Reading a minibinder's interface with molybdopterin molybdotransferase

A tyrosine projects from a strand of molybdopterin molybdotransferase from Tylenchoidea, with an aspartate and a lysine as its neighbours in the chain and a helix nearby. This is the target site for an 86-residue minibinder. Every structure and outcome described here is a model's prediction, and none has been tested at the bench.

Target sequence: MNLKKFSHNISNLSEFKFSDMRFSVLTVSDSSSQNPSLDKSGPLLIELFSNSLKFIEKAQLIDYKIVPDDKKEIVGYLRNNTTKVDCILTTGGTGFAKRDVTPEATKEVIERECPGIVTSLLVGGLRSTPFAALTRLAAGIAGNCLIINLPGSPKAVQEGFVILEEILPHAISLLKEDFDEIKKDHENISL

Starting binder: SRIMTDEEQEKLIELAVKFLKEHGASDELAEKYREKMQKSAREGMKGKPFEEVAIVYKIYFKQFVKRYGVNISPEEIEKFFEEFKQ

Folding the sequences together gives this model.
Amino acid sequence: MNLKKFSHNISNLSEFKFSDMRFSVLTVSDSSSQNPSLDKSGPLLIELFSNSLKFIEKAQLIDYKIVPDDKKEIVGYLRNNTTKVDCILTTGGTGFAKRDVTPEATKEVIERECPGIVTSLLVGGLRSTPFAALTRLAAGIAGNCLIINLPGSPKAVQEGFVILEEILPHAISLLKEDFDEIKKDHENISL
Amino acid sequence: SRIMTDEEQEKLIELAVKFLKEHGASDELAEKYREKMQKSAREGMKGKPFEEVAIVYKIYFKQFVKRYGVNISPEEIEKFFEEFKQ
């Protein structure tokens, strides 16, 4: 799909709605939980989304937290925050190590999976390195909150941001209680 | 780890407001920063570990300086936040 044509088609359908985003960032890292200054990926996520112009208003950070690679702490954070924000972005705990449990914690909390988001992140990562195949990600919906795992490296965060920046404004709009407006947009827009 | 108290957050906000004004920010611009950071403190950063709050404040301060063209270098910003932590 040509991005210019897609953007042009959206502007021609004036009823298409993009949303702002209230978000939180969770870094999952044993080392960063002991020394927060070691976290390079959580702060990068905050910077990238807070500066993005793709949201109606700039995305607003509500919370930033670092937890160890511990399933109960991850689940506790996710459950506590799904009522506070539109989106929870996690980084770390997505590899093959025994303590890499972020996807499992995420699956325990979400009610509906979002495999298209995971596929998009994996495809994007694979364009940079075959080792992106070694990441284990989950994404899904809990209540009205979207939860998305990202790998722990700053490079993977930057690559994931490029993908998510294009889809999250509309995804958040779909999750908010403007369903009748979104339904009308879907009927007017050929997907 | 050590919690940044509400008093410490307010002190950091007021020191950052002063820092902006000392580098040419108008009273209006400095007030915009204060209001934004006071709201952020109330909504999301109460009872949080000191280092996590300091990281968020530094990110927002850097963004504010860049967005509004305040004449503060990255090195001066790093020094300001390091001195506060001590």

The binder initially lays its third helix across the site. Its I55, V56 and I59 cover a largely nonpolar patch formed by target P36, P43, I46, L61 and Y64, while its E52 and Y60 hydrogen-bond to the target backbone. From the preceding loop, binder K48 forms a salt bridge with target D63, close to the like charge of target K65.

The first variant combines E43R, K48R and E51R, and reads as a large predicted loss for binding. Binder E43 originally grazes target Q60, and binder E51 rests on target P36. The variant has no reliable placement, so new contacts cannot be assigned, but it shifts the binder's charge sharply positive. The starting design stays.

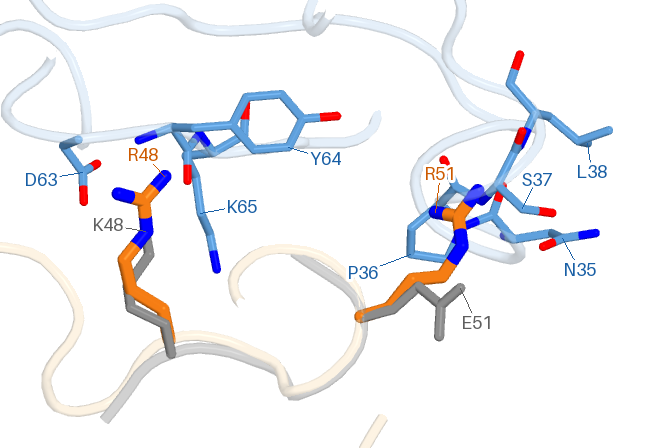
K48R and E51R overlaid on the earlier pose, with old side chains gray, new ones orange and target residues, including P36, D63 and K65, blue. Throughout, dashed lines are the polar contacts of just the one model drawn; the description keeps to bonds found in a majority of the models.

Following K48L and E52K, the complex shows greatly impaired predicted binding. Leucine cannot keep the salt bridge to target D63, and the second mutation reverses a charge that lies against target Y64, K65 and I66. Either could matter, and the modelled position is too uncertain to decide.

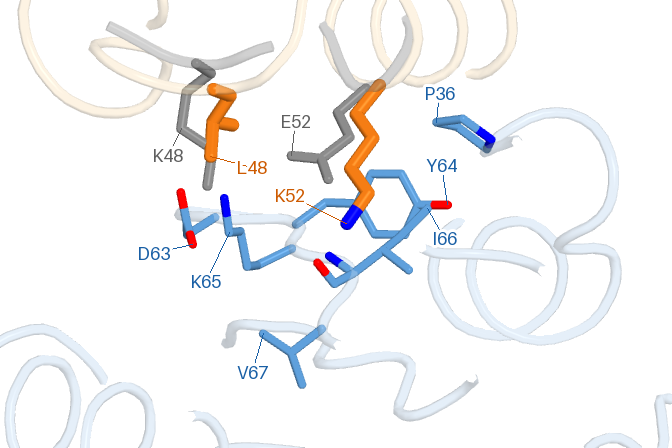
E52K and K48L overlaid on the earlier pose, near target D63, Y64, K65 and I66.

Set against the best design so far, K48A with E51V is predicted to be far worse. Alanine gives up the charge facing target D63, and valine replaces the glutamate on target P36. No dependable arrangement emerges to separate their effects.

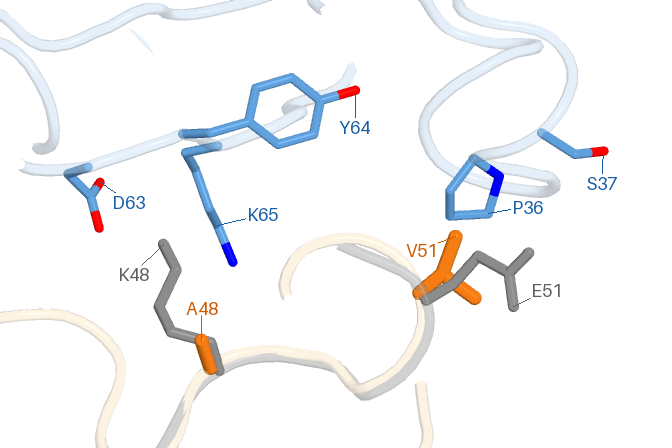
K48A and E51V overlaid on the earlier pose, near target P36, S37 and D63.

Swapped into the best design so far, E43R, K48R and I59R impair modelled binding. Binder I59 sits on target P43 and I46, a nonpolar surface that would probably accommodate a long charged side chain poorly. With several mutations and an unresolved position, that remains an inference.

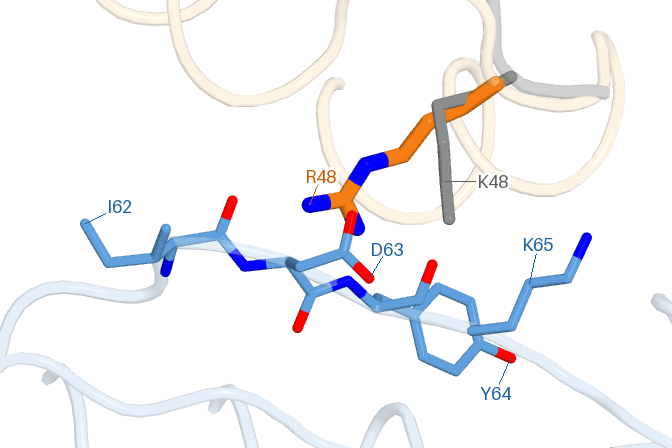
K48R overlaid on the earlier pose, beside target I62, D63, Y64 and K65.

The K48M variant's predicted affinity is far lower than that of the best design so far. Methionine approximates lysine's length without its charge, and the binder no longer settles convincingly. This lone mutation suggests that attraction to target D63 outweighs any repulsion from target K65.

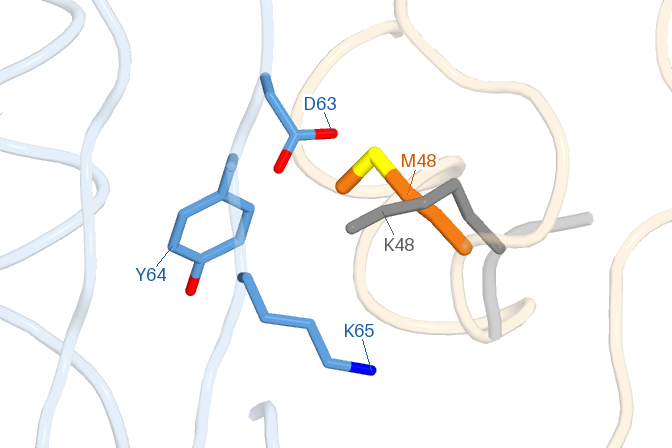
K48M overlaid on the earlier pose, beside target D63, Y64 and K65.

Computationally, the binder carrying I59L binds less well than the best design so far. Leucine matches isoleucine in size and greasiness but branches farther from the backbone. Although its contacts are uncertain, the result suggests that the surface at target P43 and I46 is sensitive to shape.

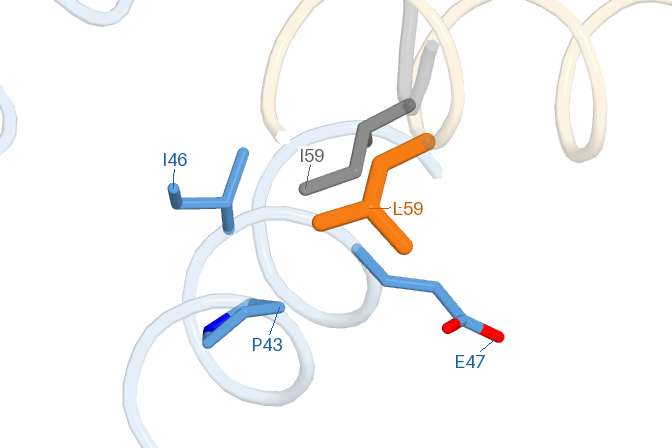
I59L beside target P43, I46 and E47.

I59N with R67M amounts to a large loss for predicted binding. Methionine removes a positive charge near target K58, which ought to be welcome, but asparagine brings a polar amide to the position facing target P43 and I46. The latter may dominate, though there is no trustworthy complex to inspect.

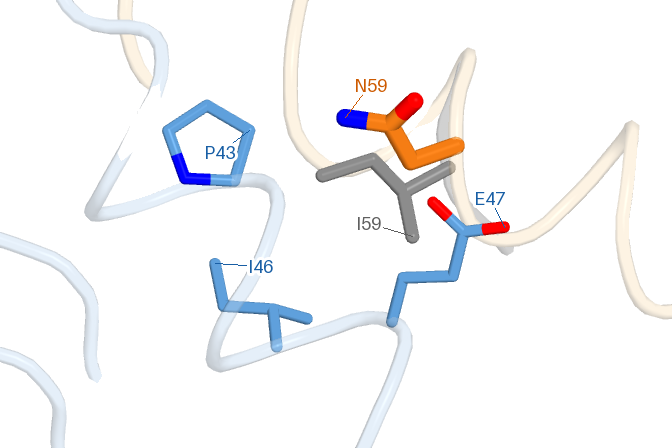
I59N overlaid on the earlier pose, beside target P43, I46 and E47.

After K39Q, K48D and Q63T, modelled binding is much weaker. Binder K39 has no lasting contact to lose, and binder Q63 leans on target N51. The variant's placement is unclear, but an aspartate at binder position 48 would be expected to repel target D63.

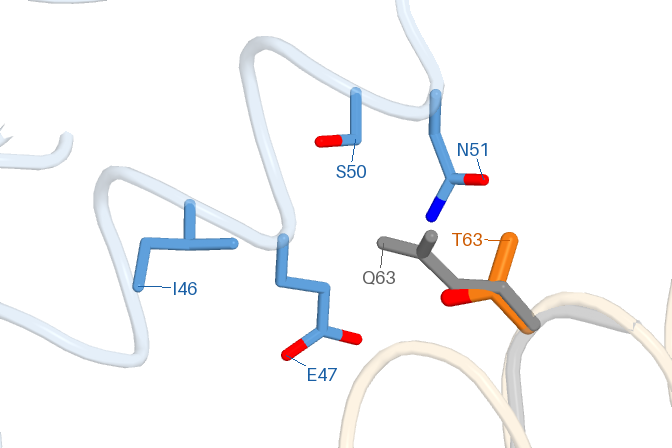
Q63T overlaid on the earlier pose, near target I46, E47, S50 and N51.

K48Y with R67Q is computed to be far worse than the best design so far, which is still the starting binder. Both mutations remove a positive charge, one paired with target D63 and one near target K58. No clear binding position results, and the missing salt bridge is again a plausible cause.

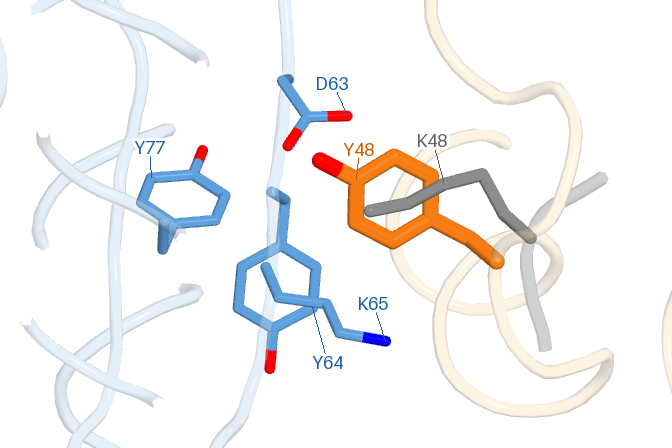
K48Y overlaid on the earlier pose, near target D63, Y64, K65 and Y77.

Introduced together, M45F, Y57H and I59V greatly boost predicted binding. Where binder M45 has no stable contact, F45 lays its ring on target L61, I62 and D63. Binder V59 keeps target P43 and I46 and adds E47, while position 57 remains without a steady partner. Binder E43 gains a hydrogen bond to target Q60, and binder Y60 loses its bond to the backbone of target L61. This variant alone cannot divide the credit, and all three mutations are carried forward.

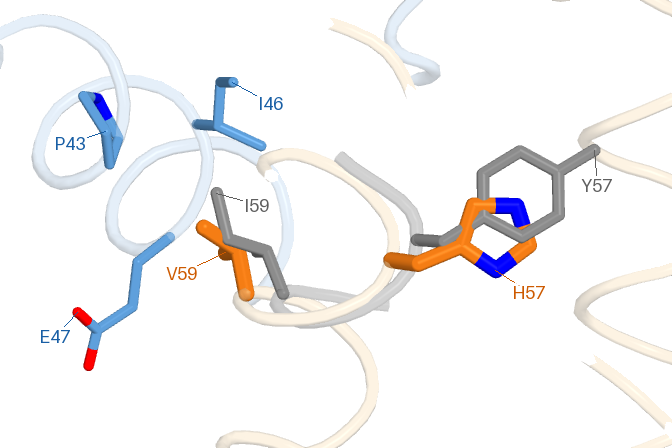
I59V and Y57H, with target P43, I46 and E47.

With V59I, expected affinity is far lower than for the new best design so far. This reversal isolates position 59 and supports valine, which stays. Both side chains touch target P43, I46 and E47, but binder F45 loses contact with target D63. Perhaps the extra carbon changes how the helix sits and displaces the loop.

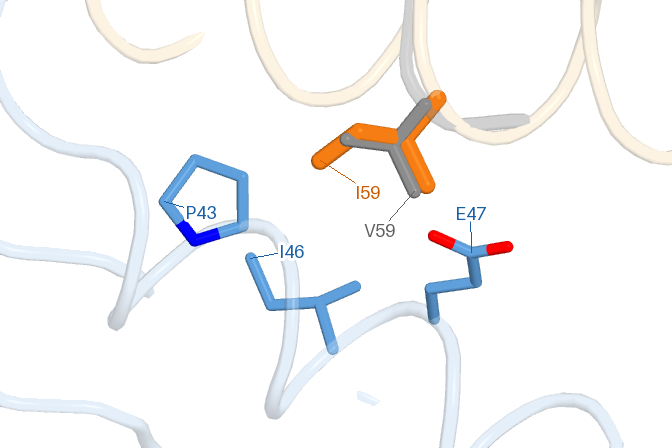
V59I beside target P43, I46 and E47.

In the calculations, the binder carrying Q63A binds better than the best design so far. Glutamine's hydrogen bond to target N51 disappears, and alanine only brushes target S50 and N51. However, binder Y60 now meets target S50, and binder R67 leaves the like charge of target K58 and rests on target I56. The smaller residue may let its neighbours settle more favorably. Q63A is kept.

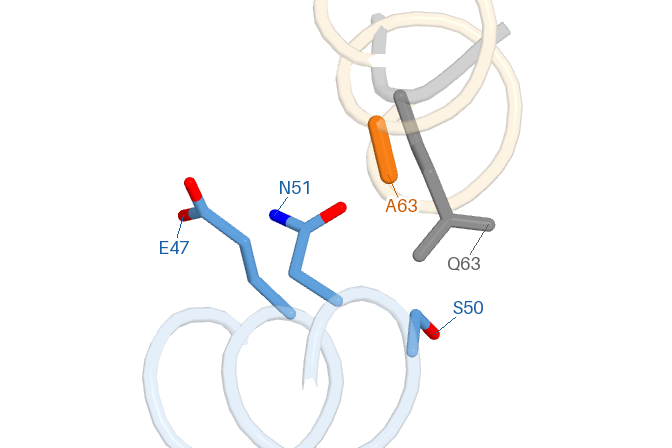
Q63A beside target E47, S50 and N51.

F45M with I55T comes out as a large predicted loss. Methionine retains target D63 but lets go of L61 and I62, while threonine retains target P43 and Y64 but loses P36. Binder E43 gains a salt bridge to target R22, and binder K48 approaches the like charge of target K65. Reduced nonpolar packing at either mutated position could explain the result.

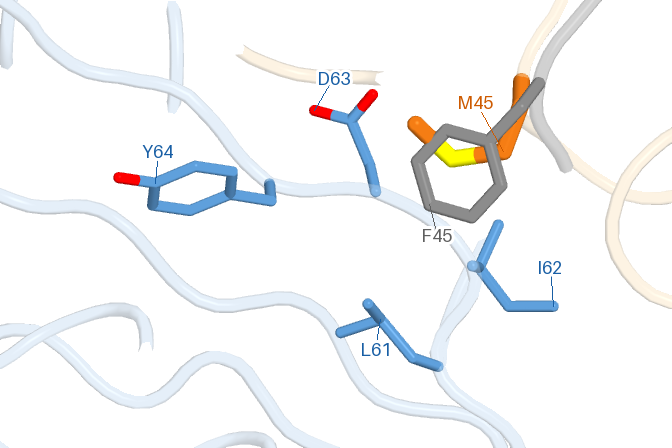
F45M beside target L61, I62, D63 and Y64.

Following K48Q, the complex shows much poorer computed binding. Glutamine exchanges the salt bridge with target D63 for a hydrogen bond to the backbone of target Y64. Binder E52 also loses its hold on target K65 and I66, as does binder Y60 on target I46. A neutral polar group apparently cannot stand in for this lysine.

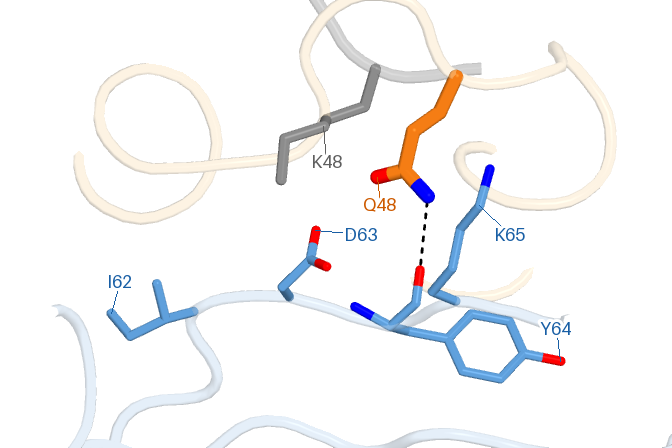
K48Q beside target I62, D63, Y64 and K65.

Compared with the best design so far, F45V is predicted to be far worse. Valine merely skims target D63 and K84, leaving L61 and I62, and the same contacts of binder E52 and Y60 disappear. Being nonpolar seems insufficient here without the ring's reach and breadth.

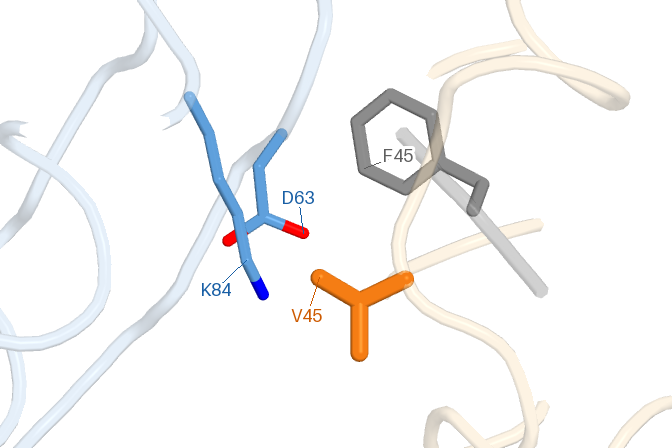
F45V, with the old binder overlaid on the new pose, near target D63 and K84.

Swapped into the best design so far, K46R and Y60Q improve predicted binding. Binder position 46 has no persistent contact before or after. At binder position 60, tyrosine's packing against target I46 and S50 gives way to a hydrogen bond with S50, a natural pairing for an amide. Binder K32 and E43 gain salt bridges to target E57 and R22, respectively, and binder F45 extends onto target Y64. Neither mutation is isolated, and both are kept.

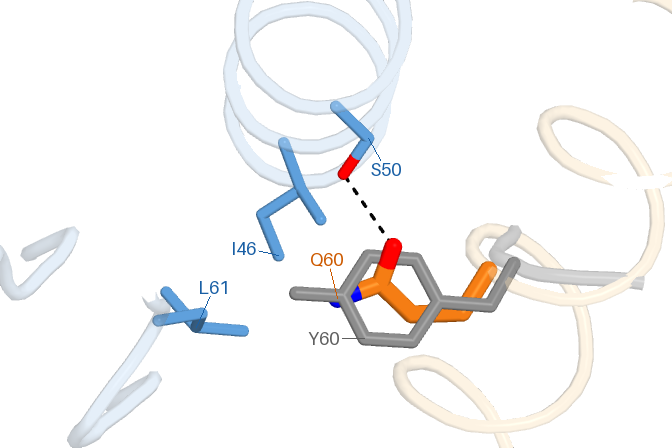
Y60Q beside target I46, S50 and L61.

The best design overall carries M45F, K46R, Y57H, I59V, Y60Q and Q63A. It is predicted to bind far better than the start, with a confidently modelled interface.

Final binder: SRIMTDEEQEKLIELAVKFLKEHGASDELAEKYREKMQKSAREGFRGKPFEEVAIVHKVQFKAFVKRYGVNISPEEIEKFFEEFKQ

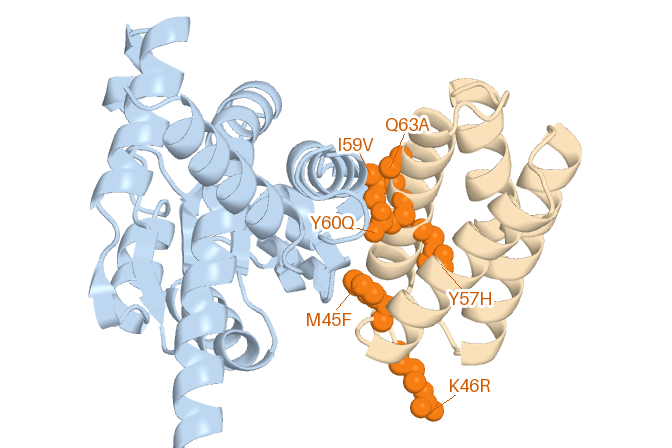
The whole final complex, with the target pale blue, the binder pale orange and side chains that differ from the start as orange spheres.

The predictions favor a binder loop with phenylalanine at 45, spread over target L61 through Y64, and lysine at 48, paired with target D63. They disfavor a small side chain at 45 and every replacement tried at 48, although arginine appears there only alongside other mutations. On the third helix, they favor valine at 59 against target P43, I46 and E47; variants with larger or polar residues there fare worse.

Around these positions, the favored binder keeps nonpolar I55 and V56 on target Y64, and E52 against target K65 and the backbone of I66. It has a small residue at 63, whose backbone hydrogen-bonds to target N51 in the final model. Its K32, E43 and Q60 add polar contacts with target E57, R22 and S50, though their individual worth is untested.